# Nanobody substitutions against an Algimonas TetR family regulator

The target was a TetR family transcriptional regulator from Algimonas.

Target sequence: MGPKTTAKKGRPALFDPDRVIEQVADLFWDHGYDGVSVSDITAATGLSKSSLYNRFESKDALFALALRRYHIQTVQAGANWLALDDGTDPMEKLDQLLAGPANDVHGSGDARGCFLCNTSADGLGRSPDIDTLVEDGFALLEAGLITLLTRFSPTAPPSQIRDAARLVLTSYMGLRVRSRTRPARAEFDSVRTATVQAIRLILK

Starting nanobody, numbered sequentially like the target: EVQLVESGGGLVQAGESLRLSCAASGSISDDKIMGWYRQPPGKQREGVAAISYLGHKHYAESVKGRFAISKANAKNTVYLQMNSLRPEDTAVYYCKVINIYGVYWGQGTQVTVSS

A model of the two together, with the target as the first chain:
Amino acid sequence: MGPKTTAKKGRPALFDPDRVIEQVADLFWDHGYDGVSVSDITAATGLSKSSLYNRFESKDALFALALRRYHIQTVQAGANWLALDDGTDPMEKLDQLLAGPANDVHGSGDARGCFLCNTSADGLGRSPDIDTLVEDGFALLEAGLITLLTRFSPTAPPSQIRDAARLVLTSYMGLRVRSRTRPARAEFDSVRTATVQAIRLILK
Amino acid sequence: EVQLVESGGGLVQAGESLRLSCAASGSISDDKIMGWYRQPPGKQREGVAAISYLGHKHYAESVKGRFAISKANAKNTVYLQMNSLRPEDTAVYYCKVINIYGVYWGQGTQVTVSS
């Protein structure tokens, strides 16, 4: 889908709603809900306030759509990757997951953390629909980890697998939260190595 | 487009129950989030309850323990069981759907709780 010519007459401008949601998601991921004004959105998307709200209704709706896009494109994809039996050693996949935060901060310079985690941290008193989206995201990642760790230790009790998956998820989320302060790679690596070793001991 | 039809509103006495339903039709995907909002007289619309496509449920603090959300996926229908109703629950109740196509609202159904 290439760029579209902007319409000039009184009819709505030609725009791709998926592209608009992508642009808005980048803003919310970087700055949070309260850190993004309607003016920021109009500047980033090139849409007038009236055009924006005619299609999407409100800033709240845009935030929900942005978070839902992140959920599909990042959280579901990550969970599917964790669950996929592609012949990779399950513990190597675990190590790759936990290496991601350091690689993002110290490779590409991306220290935005996790949009899902950032929303969770801001979210006291948030609308129920945003809360379900956040909970669904964590549940998908946990389910992917359960599938992965079951492949590593197929005879382990289900409760041990679940507890190990929760430990990994919490450690991963912690690394993503800390990413926003750009810790040294060694600090990331310390947690990654310790977590992998702990899981090997728990599920031997 | 998604169309939402609410039903089940009405006038009840404090302490009684009502069950709202909202049937969704049109361009619906399986990964939708369905929920209920309400607008009390003279106040802003506020979230009440939501249920995700994975079945996770969340409630506003003011209704926890009294209201229960559920869904029937085969019918694309969401329900709100409202127990122990109070005068402050008086509002127009709106169904909301979030899916891959956008955010959609029903027309609303009035719930009035007399003391």
């Amino acid at each position: 889908m290439g760029p579209k010519t902007t319409a000039k007459k009184g009819r709505p401008a030609l725009f791709d709603p998926d592209r608009v949601i992508e642009q808005v998601a980048d803003l919310f991921w970087d700055h949070g809900y309260d850190g993004v004004s309607v003016s920021d959105i109009t500047a980033a998307t090139g849409l007038s306030k009236s055009s924006l709200y005619n299609r999407f209704e409100s800033k709240d709706a845009l935030f929900a759509l942005a978070l839902r896009r992140y959920h599909i494109q990042t959280v579901q994809a990550g969970a599917n990757w964790l669950a996929l039996d592609d012949g990779t050693d399950p513990m190597e996949k675990l190590d790759q997951l936990l290496a991601g935060p350091a690689n993002d901060v110290h490779g590409s310079g991306d220290a935005r953390g996790c949009f899902l985690c950032n929303t969770s941290a801001d979210g006291l008193g948030r609308s129920p629909d945003i809360d379900t989206l956040v909970e669904d995201g964590f549940a998908l990642l946990e389910a992917g980890l359960i599938t992965l760790l079951t492949r590593f230790s197929p005879t382990a009790p289900p409760s041990q697998i679940r507890d190990a998956a929760r430990l990994v998820l919490t450690s991963y989320m912690g690394l993503r939260v800390r990413s926003r302060t750009r810790p040294a790679r060694a600090e990331f690596d310390s947690v990654r190595t310790a977590t992998v070793q702990a899981i090997r001991l728990i599920l031997k | 487009e998604v169309q939402l039809v609410e039903s089940g509103g009405g006038l009840v006495q404090a302490g009684e129950s009502l069950r709202l339903s909202c049937a969704a039709s049109g361009s619906i995907s399986d990964d939708k989030i369905m929920g209920w909002y309400r607008q009390p007289p003279g106040k802003q619309r506020e979230g009440v309850a939501a249920i995700s496509y994975l079945g996770h449920k969340h409630y506003a603090e003011s209704v926890k323990g009294r209201f229960a959300i559920s869904k029937a996926n085969a019918k694309n229908t969401v329900y709100l069981q409202m127990n122990s109703l109070r005068p402050e629950d008086t509002a127009v109740y709106y169904c909301k759907v979030i899916n891959i196509y956008g955010v959609y609202w029903g027309q609303g159904t009035q719930v009035t709780v007399s003391s």

All structures and binding changes described here were computed, not measured.

## The loops facing target Arg68 and Arg55

In round 1, the binder substitutions Asp31→Trp in CDR1 and Tyr53→Glu in CDR2 were together predicted to be detrimental to binding relative to the starting design. Asp31 had held target Arg68 through a salt bridge and a backbone hydrogen bond. Trp31 lay against target Arg68, Ile72 and Leu133 but made neither bond. Glu53 gave up the tyrosine's hydrogen bonds to target His71 and Gln76 and only grazed Asp136, a like charge. Either loss could have mattered, and the starting design remained the running best.

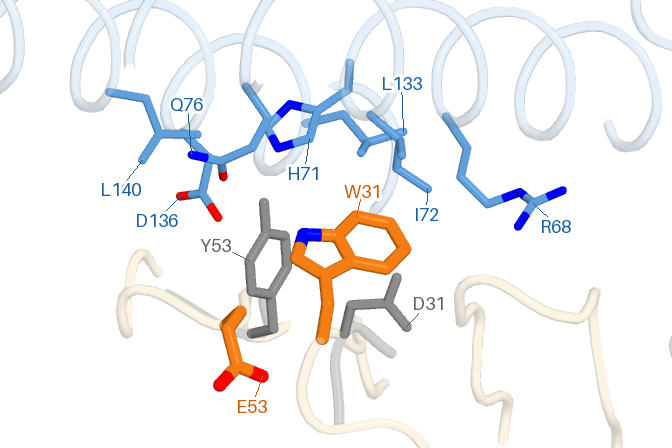
Asp31→Trp and Tyr53→Glu near target Arg68, His71, Gln76 and Asp136, with old side chains gray, new ones orange and target residues blue. In every panel, a dashed line is a polar contact in that particular model; a bond that most other predictions lack is treated as absent in the text.

In round 2, the binder carrying Gly102→Glu in CDR3 was computed to bind favorably compared with the running best. The glycine had only brushed target Leu65, whereas the glutamate formed a salt bridge with target Arg55, the likely source of the gain. Binder Asp31 lost its backbone bond to Arg68 but met target Ile72, while binder Ser29 hydrogen-bonded to Arg68 and Tyr101 reached target Pro17. Glu102 was carried forward.

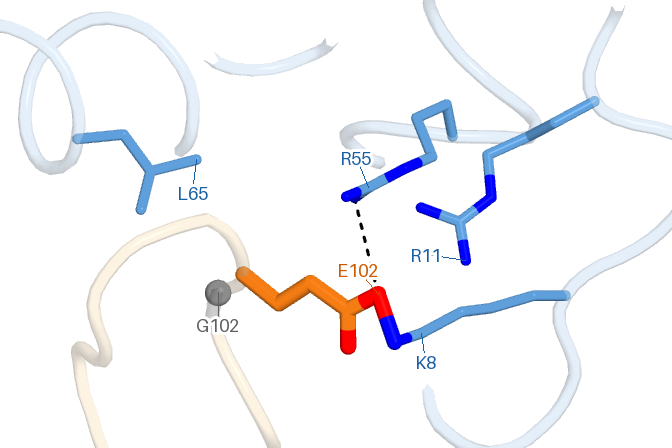
Gly102→Glu with target Arg55 and Leu65.

## The strands facing target Asp129 and Thr132

In round 3, the variant combining Ile33→Met, Leu54→Tyr, Lys96→Asn and Asn99→Trp showed much poorer predicted binding. Ile33 had rested against target Asp129 and Leu133, and Leu54 against Asp136 and Leu140. Lys96 had formed a salt bridge with Asp129, and the Asn99 backbone had bonded to Arg68. Neutral asparagine cannot replace the lysine's charge, but the variant could not be placed reliably on the target, so its new contacts were unknown. It was set aside.

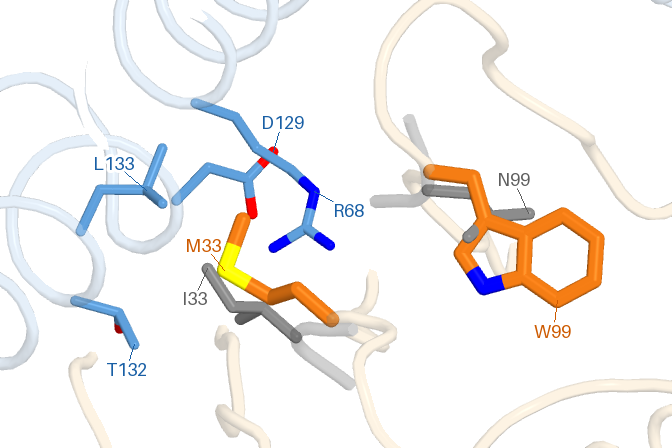
Ile33→Met and Asn99→Trp with target Arg68, Asp129, Thr132 and Leu133.

In round 4, with Ile51→Trp in place in CDR2, predicted binding fell sharply. Ile51 had only skimmed target Thr132, and the tryptophan made no lasting target contact. Elsewhere, binder Ser29 lost its bond to Arg68 and Tyr101 its backbone bond to Arg55, although Asp31 regained its backbone bond to Arg68. Position 51 usually points into a nanobody's core, so the bulky ring may have disturbed the loops indirectly. Ile51 was kept.

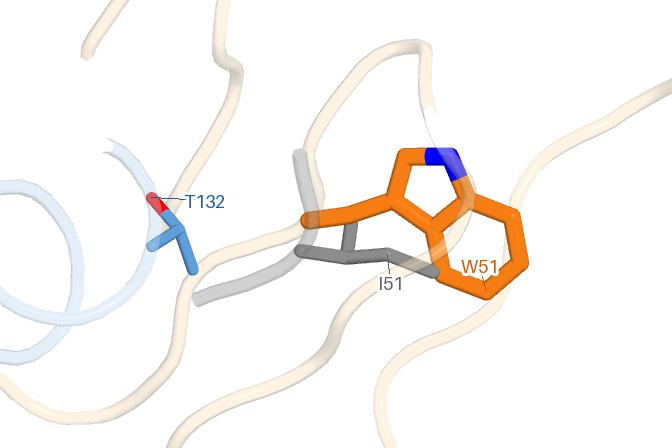
Ile51→Trp with target Thr132.

## The CDR3 tip and CDR1

Round 5 paired Ile100→Gly with Tyr101→Leu in CDR3, and the predicted effect on binding was favorable. Ile100 had leaned on target Arg68, whereas Gly100 hydrogen-bonded to it through the backbone. Tyr101 had contacted target Pro17, Asp18 and Arg55, while Leu101 settled against Ile21, Arg68 and Arg69. Binder Asp31 recovered its backbone bond to Arg68 and gained a bond to target Gln76, although Ser29 lost its bond to Arg68. Glycine's flexibility may have let the leucine reach a nonpolar patch formed by Ile21 and the arginine stems. Neither substitution was tested alone, and both were carried forward.

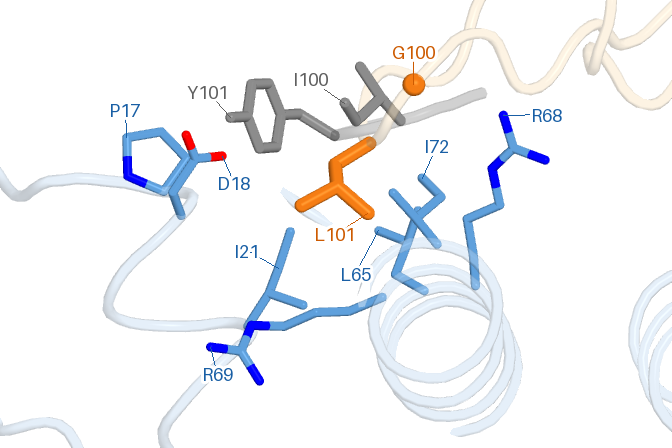
Ile100→Gly and Tyr101→Leu among target Pro17, Ile21, Arg68 and Arg69.

In round 6, Asp30→Ser in CDR1 was predicted to be neutral for binding relative to the running best. Neither side chain engaged the target consistently, which suggested that this charge, unlike that of neighboring Asp31, contributed little. Asp30 stayed.

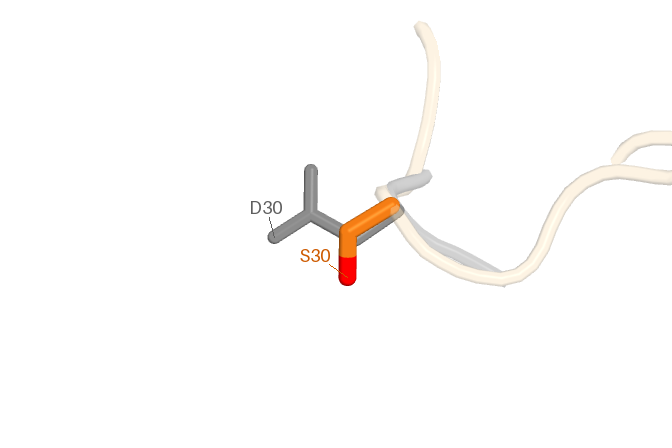
Asp30→Ser, with no target residue close enough to be drawn.

In round 7, the binder carrying Ser29→Tyr, Asp31→Glu, Leu54→Thr and Gly100→Asn was computed to bind far less favorably than the running best. Ser29 had grazed target Arg68, and Tyr29 found no steady partner. Glu31 kept the backbone bond to Arg68 but, despite its unchanged charge, lost the salt bridge and the bond to Gln76. Thr54 exchanged the leucine's packing against target Asp136 and Leu140 for a hydrogen bond to Asp136. Asn100 lost the backbone bond to Arg68, and binder Leu101 left target Ile21. These losses could not be weighed separately, and the set was discarded.

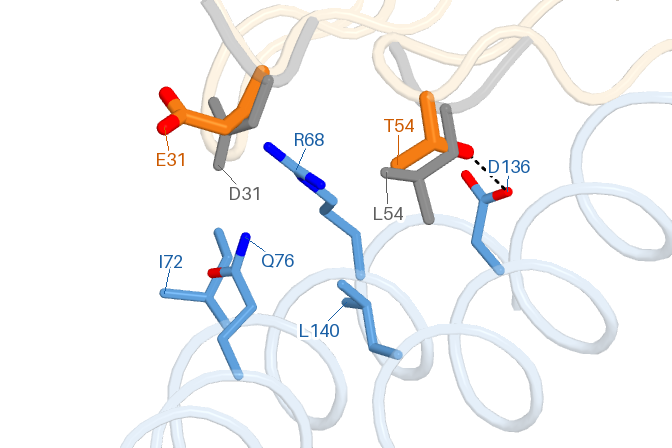
Asp31→Glu and Leu54→Thr with target Arg68, Gln76, Asp136 and Leu140.

## CDR2 and the loops around target Arg68

In round 8, the Leu54→His variant showed far poorer predicted binding. The histidine made only glancing contact with target Asp136 and Leu140, where the leucine had fitted closely. Binder Tyr53 also lost its hold on target His71, and Asp31 its bond to Gln76. A branched, nonpolar side chain therefore seemed to suit the Leu140 patch and steady nearby contacts, consistent with the results for the combinations containing Tyr54 or Thr54. Leu54 was retained.

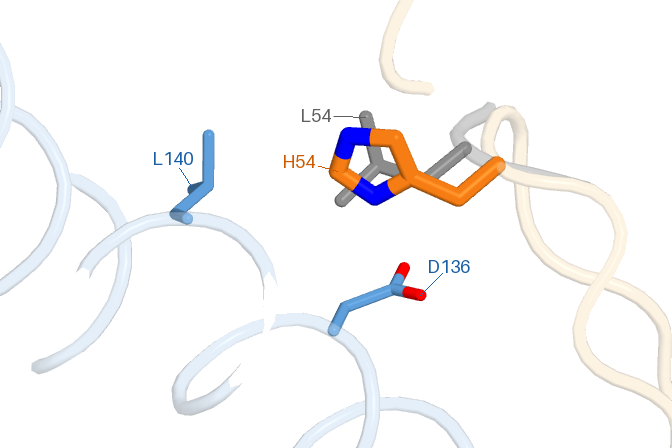
Leu54→His with target Asp136 and Leu140.

In round 9, with Ile28→Leu and Asp30→Ser in place in CDR1, predicted binding stayed about level. Neither position made steady contact with the target before or after, so this stretch appeared to tolerate modest changes. The running best was unchanged.

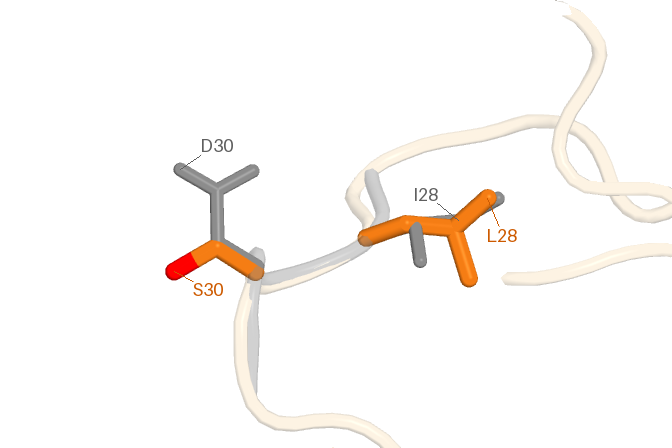
Ile28→Leu and Asp30→Ser, with no target residue near enough to be shown.

Round 10 combined Asp31→Asn, His56→Met, Gly100→Arg and Leu101→Phe, and the predicted effect was strongly unfavorable. No trustworthy bound arrangement emerged, so any explanation rests on the old contacts. Asn31 removed the charge paired with target Arg68, while Arg100 put a positive charge where the glycine had bonded to that arginine. Met56 lacked the ring with which His56 had bonded to target Asp136, and Phe101 added bulk at the Ile21 site. None was kept.

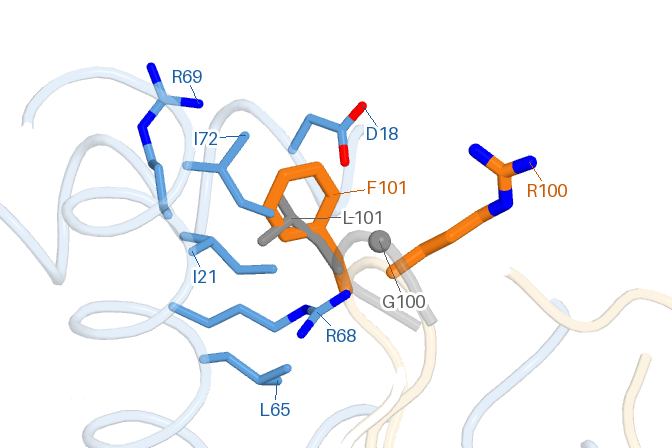
Gly100→Arg and Leu101→Phe with target Ile21, Arg68, Arg69 and Ile72.

In round 11, Tyr53→His, His56→Met, Tyr59→Val and Gly100→Tyr were together predicted to be highly detrimental to binding. His53 lost the tyrosine's bonds to target His71 and Gln76. Met56 touched target Asp136 but lost the hydrogen bond to it and the contact with Glu135. Val59 gave up a marginal contact with target Pro128. Tyr100 kept the backbone bond to Arg68 and reached Ile72, so that bond did not require glycine. Binder Asp31 lost its bond to Gln76. The broken hydrogen bonds were a plausible cause, and the set was dropped.

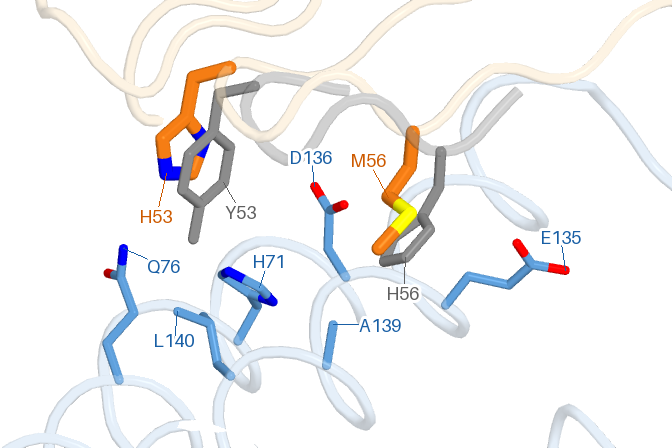
Tyr53→His and His56→Met with target His71, Gln76, Glu135 and Asp136.

In round 12, the binder carrying His56→Phe, Tyr59→Phe, Asn99→Asp and Leu101→Gln was computed to bind much less favorably than the running best. Phe56 lay against target Asp136 and Ala139 without the histidine's hydrogen bond, and Phe59, like the tyrosine, only brushed Pro128. Asp99 turned a faint contact with target Arg68 into a salt bridge. Polar Gln101 still touched Ile21 but moved from Arg68 and Arg69 to Asp18, and binder Asp31 again lost Gln76. Any benefit from the new salt bridge was apparently outweighed, and the running best stood.

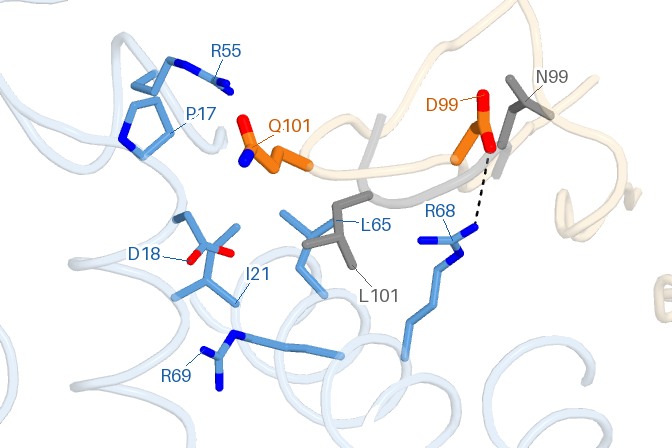
Asn99→Asp and Leu101→Gln with target Asp18, Ile21, Arg68 and Arg69.

## CDR2 along the target helices

In round 13, the Tyr59→Val variant showed essentially unchanged predicted binding. Both side chains only skimmed target Pro128, which suggested that the loss in round 11 came from the other substitutions. Tyr59 remained.

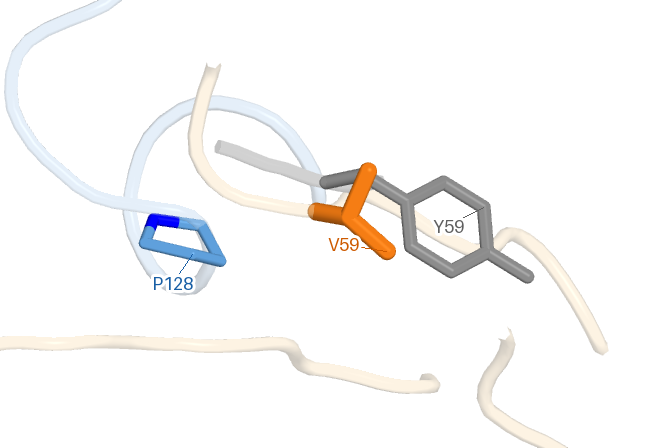
Tyr59→Val with target Pro128.

In round 14, with Ser29→Arg, Gly55→Asp, His58→Lys and Val103→Ile in place, predicted binding rose. Lys58 kept the histidine's contacts with target Pro128, Asp131 and Thr132, and replaced its hydrogen bond to Glu135 with a salt bridge. The larger Ile103 reached target Ala61 as well as Leu65. Asp55, like the glycine, stayed clear of the target, and Arg29 sat near the like charge of Arg68, which the serine had grazed. The contacts pointed to Lys58 and Ile103, although neither was isolated. All four were carried forward.

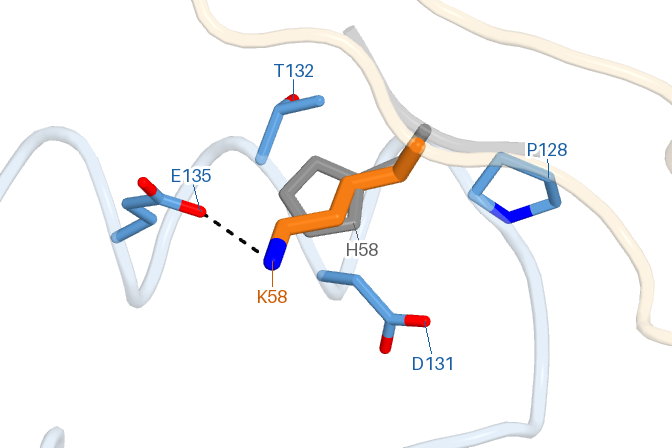
His58→Lys with target Pro128, Asp131, Thr132 and Glu135.

Round 15 paired Arg29→Asp with Tyr53→Phe, and the predicted effect was unfavorable. Asp29 removed the positive charge near target Arg68 but formed no stable contact. Phe53, lacking the hydroxyl, lost the bonds to target His71 and Gln76 and touched His71 only lightly. Binder Asp31 also lost its bond to Gln76. The missing hydroxyl was the likelier cause, and neither substitution was adopted.

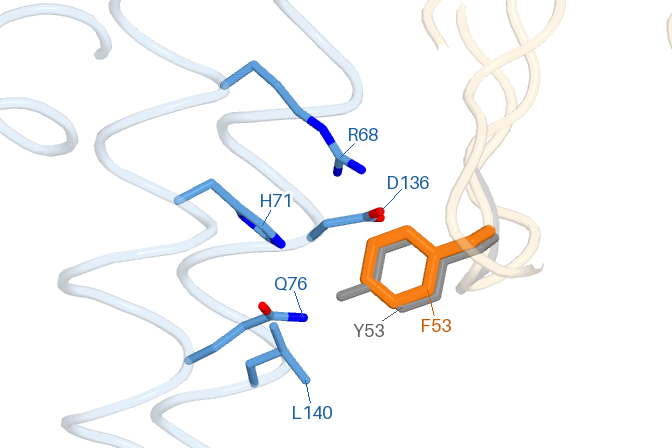
Tyr53→Phe with target His71, Gln76, Asp136 and Leu140.

## The whole interface

The overall best was the round 14 design, which combined the substitutions of rounds 2, 5 and 14. Its interface was modelled with confidence, and it was predicted to bind far better than the starting nanobody.

Final sequence: EVQLVESGGGLVQAGESLRLSCAASGSIRDDKIMGWYRQPPGKQREGVAAISYLDHKKYAESVKGRFAISKANAKNTVYLQMNSLRPEDTAVYYCKVINGLEIYWGQGTQVTVSS

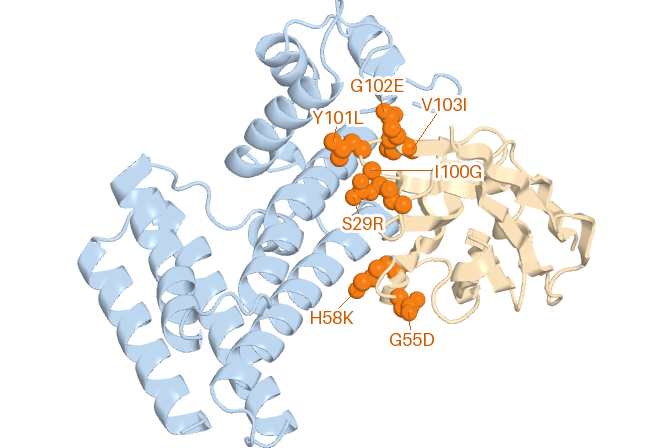
The final complex, with the target pale blue, the binder pale orange and the side chains that differ from the start as orange spheres.

The predictions favored a binder that matched the target's charged patches. Acidic Asp31 and Glu102 paired with target Arg68 and Arg55, while basic Lys58 and Lys96 paired with target Glu135 and Asp129. Of these positions, only 102 was tested alone. Hydrogen-bonding side chains were favored at binder Tyr53, facing target His71 and Gln76, and at His56, facing Asp136. Binder Tyr37, Ser52 and Trp105, never varied, bonded to target Asp129, Asp136 and Glu57, respectively.

Aliphatic side chains suited the nonpolar patches: binder Leu54 against target Leu140, Ile33 against Leu133, Leu101 against Ile21, and Ile103 against Ala61 and Leu65, with flexible Gly100 bonding to Arg68. Binder positions 28, 30 and 59 tolerated the changes tried. The predictions argued most directly against tryptophan at binder position 51 and histidine at 54. They also disfavored every combination that replaced Asp31, Tyr53 or His56, even with a chemically similar residue.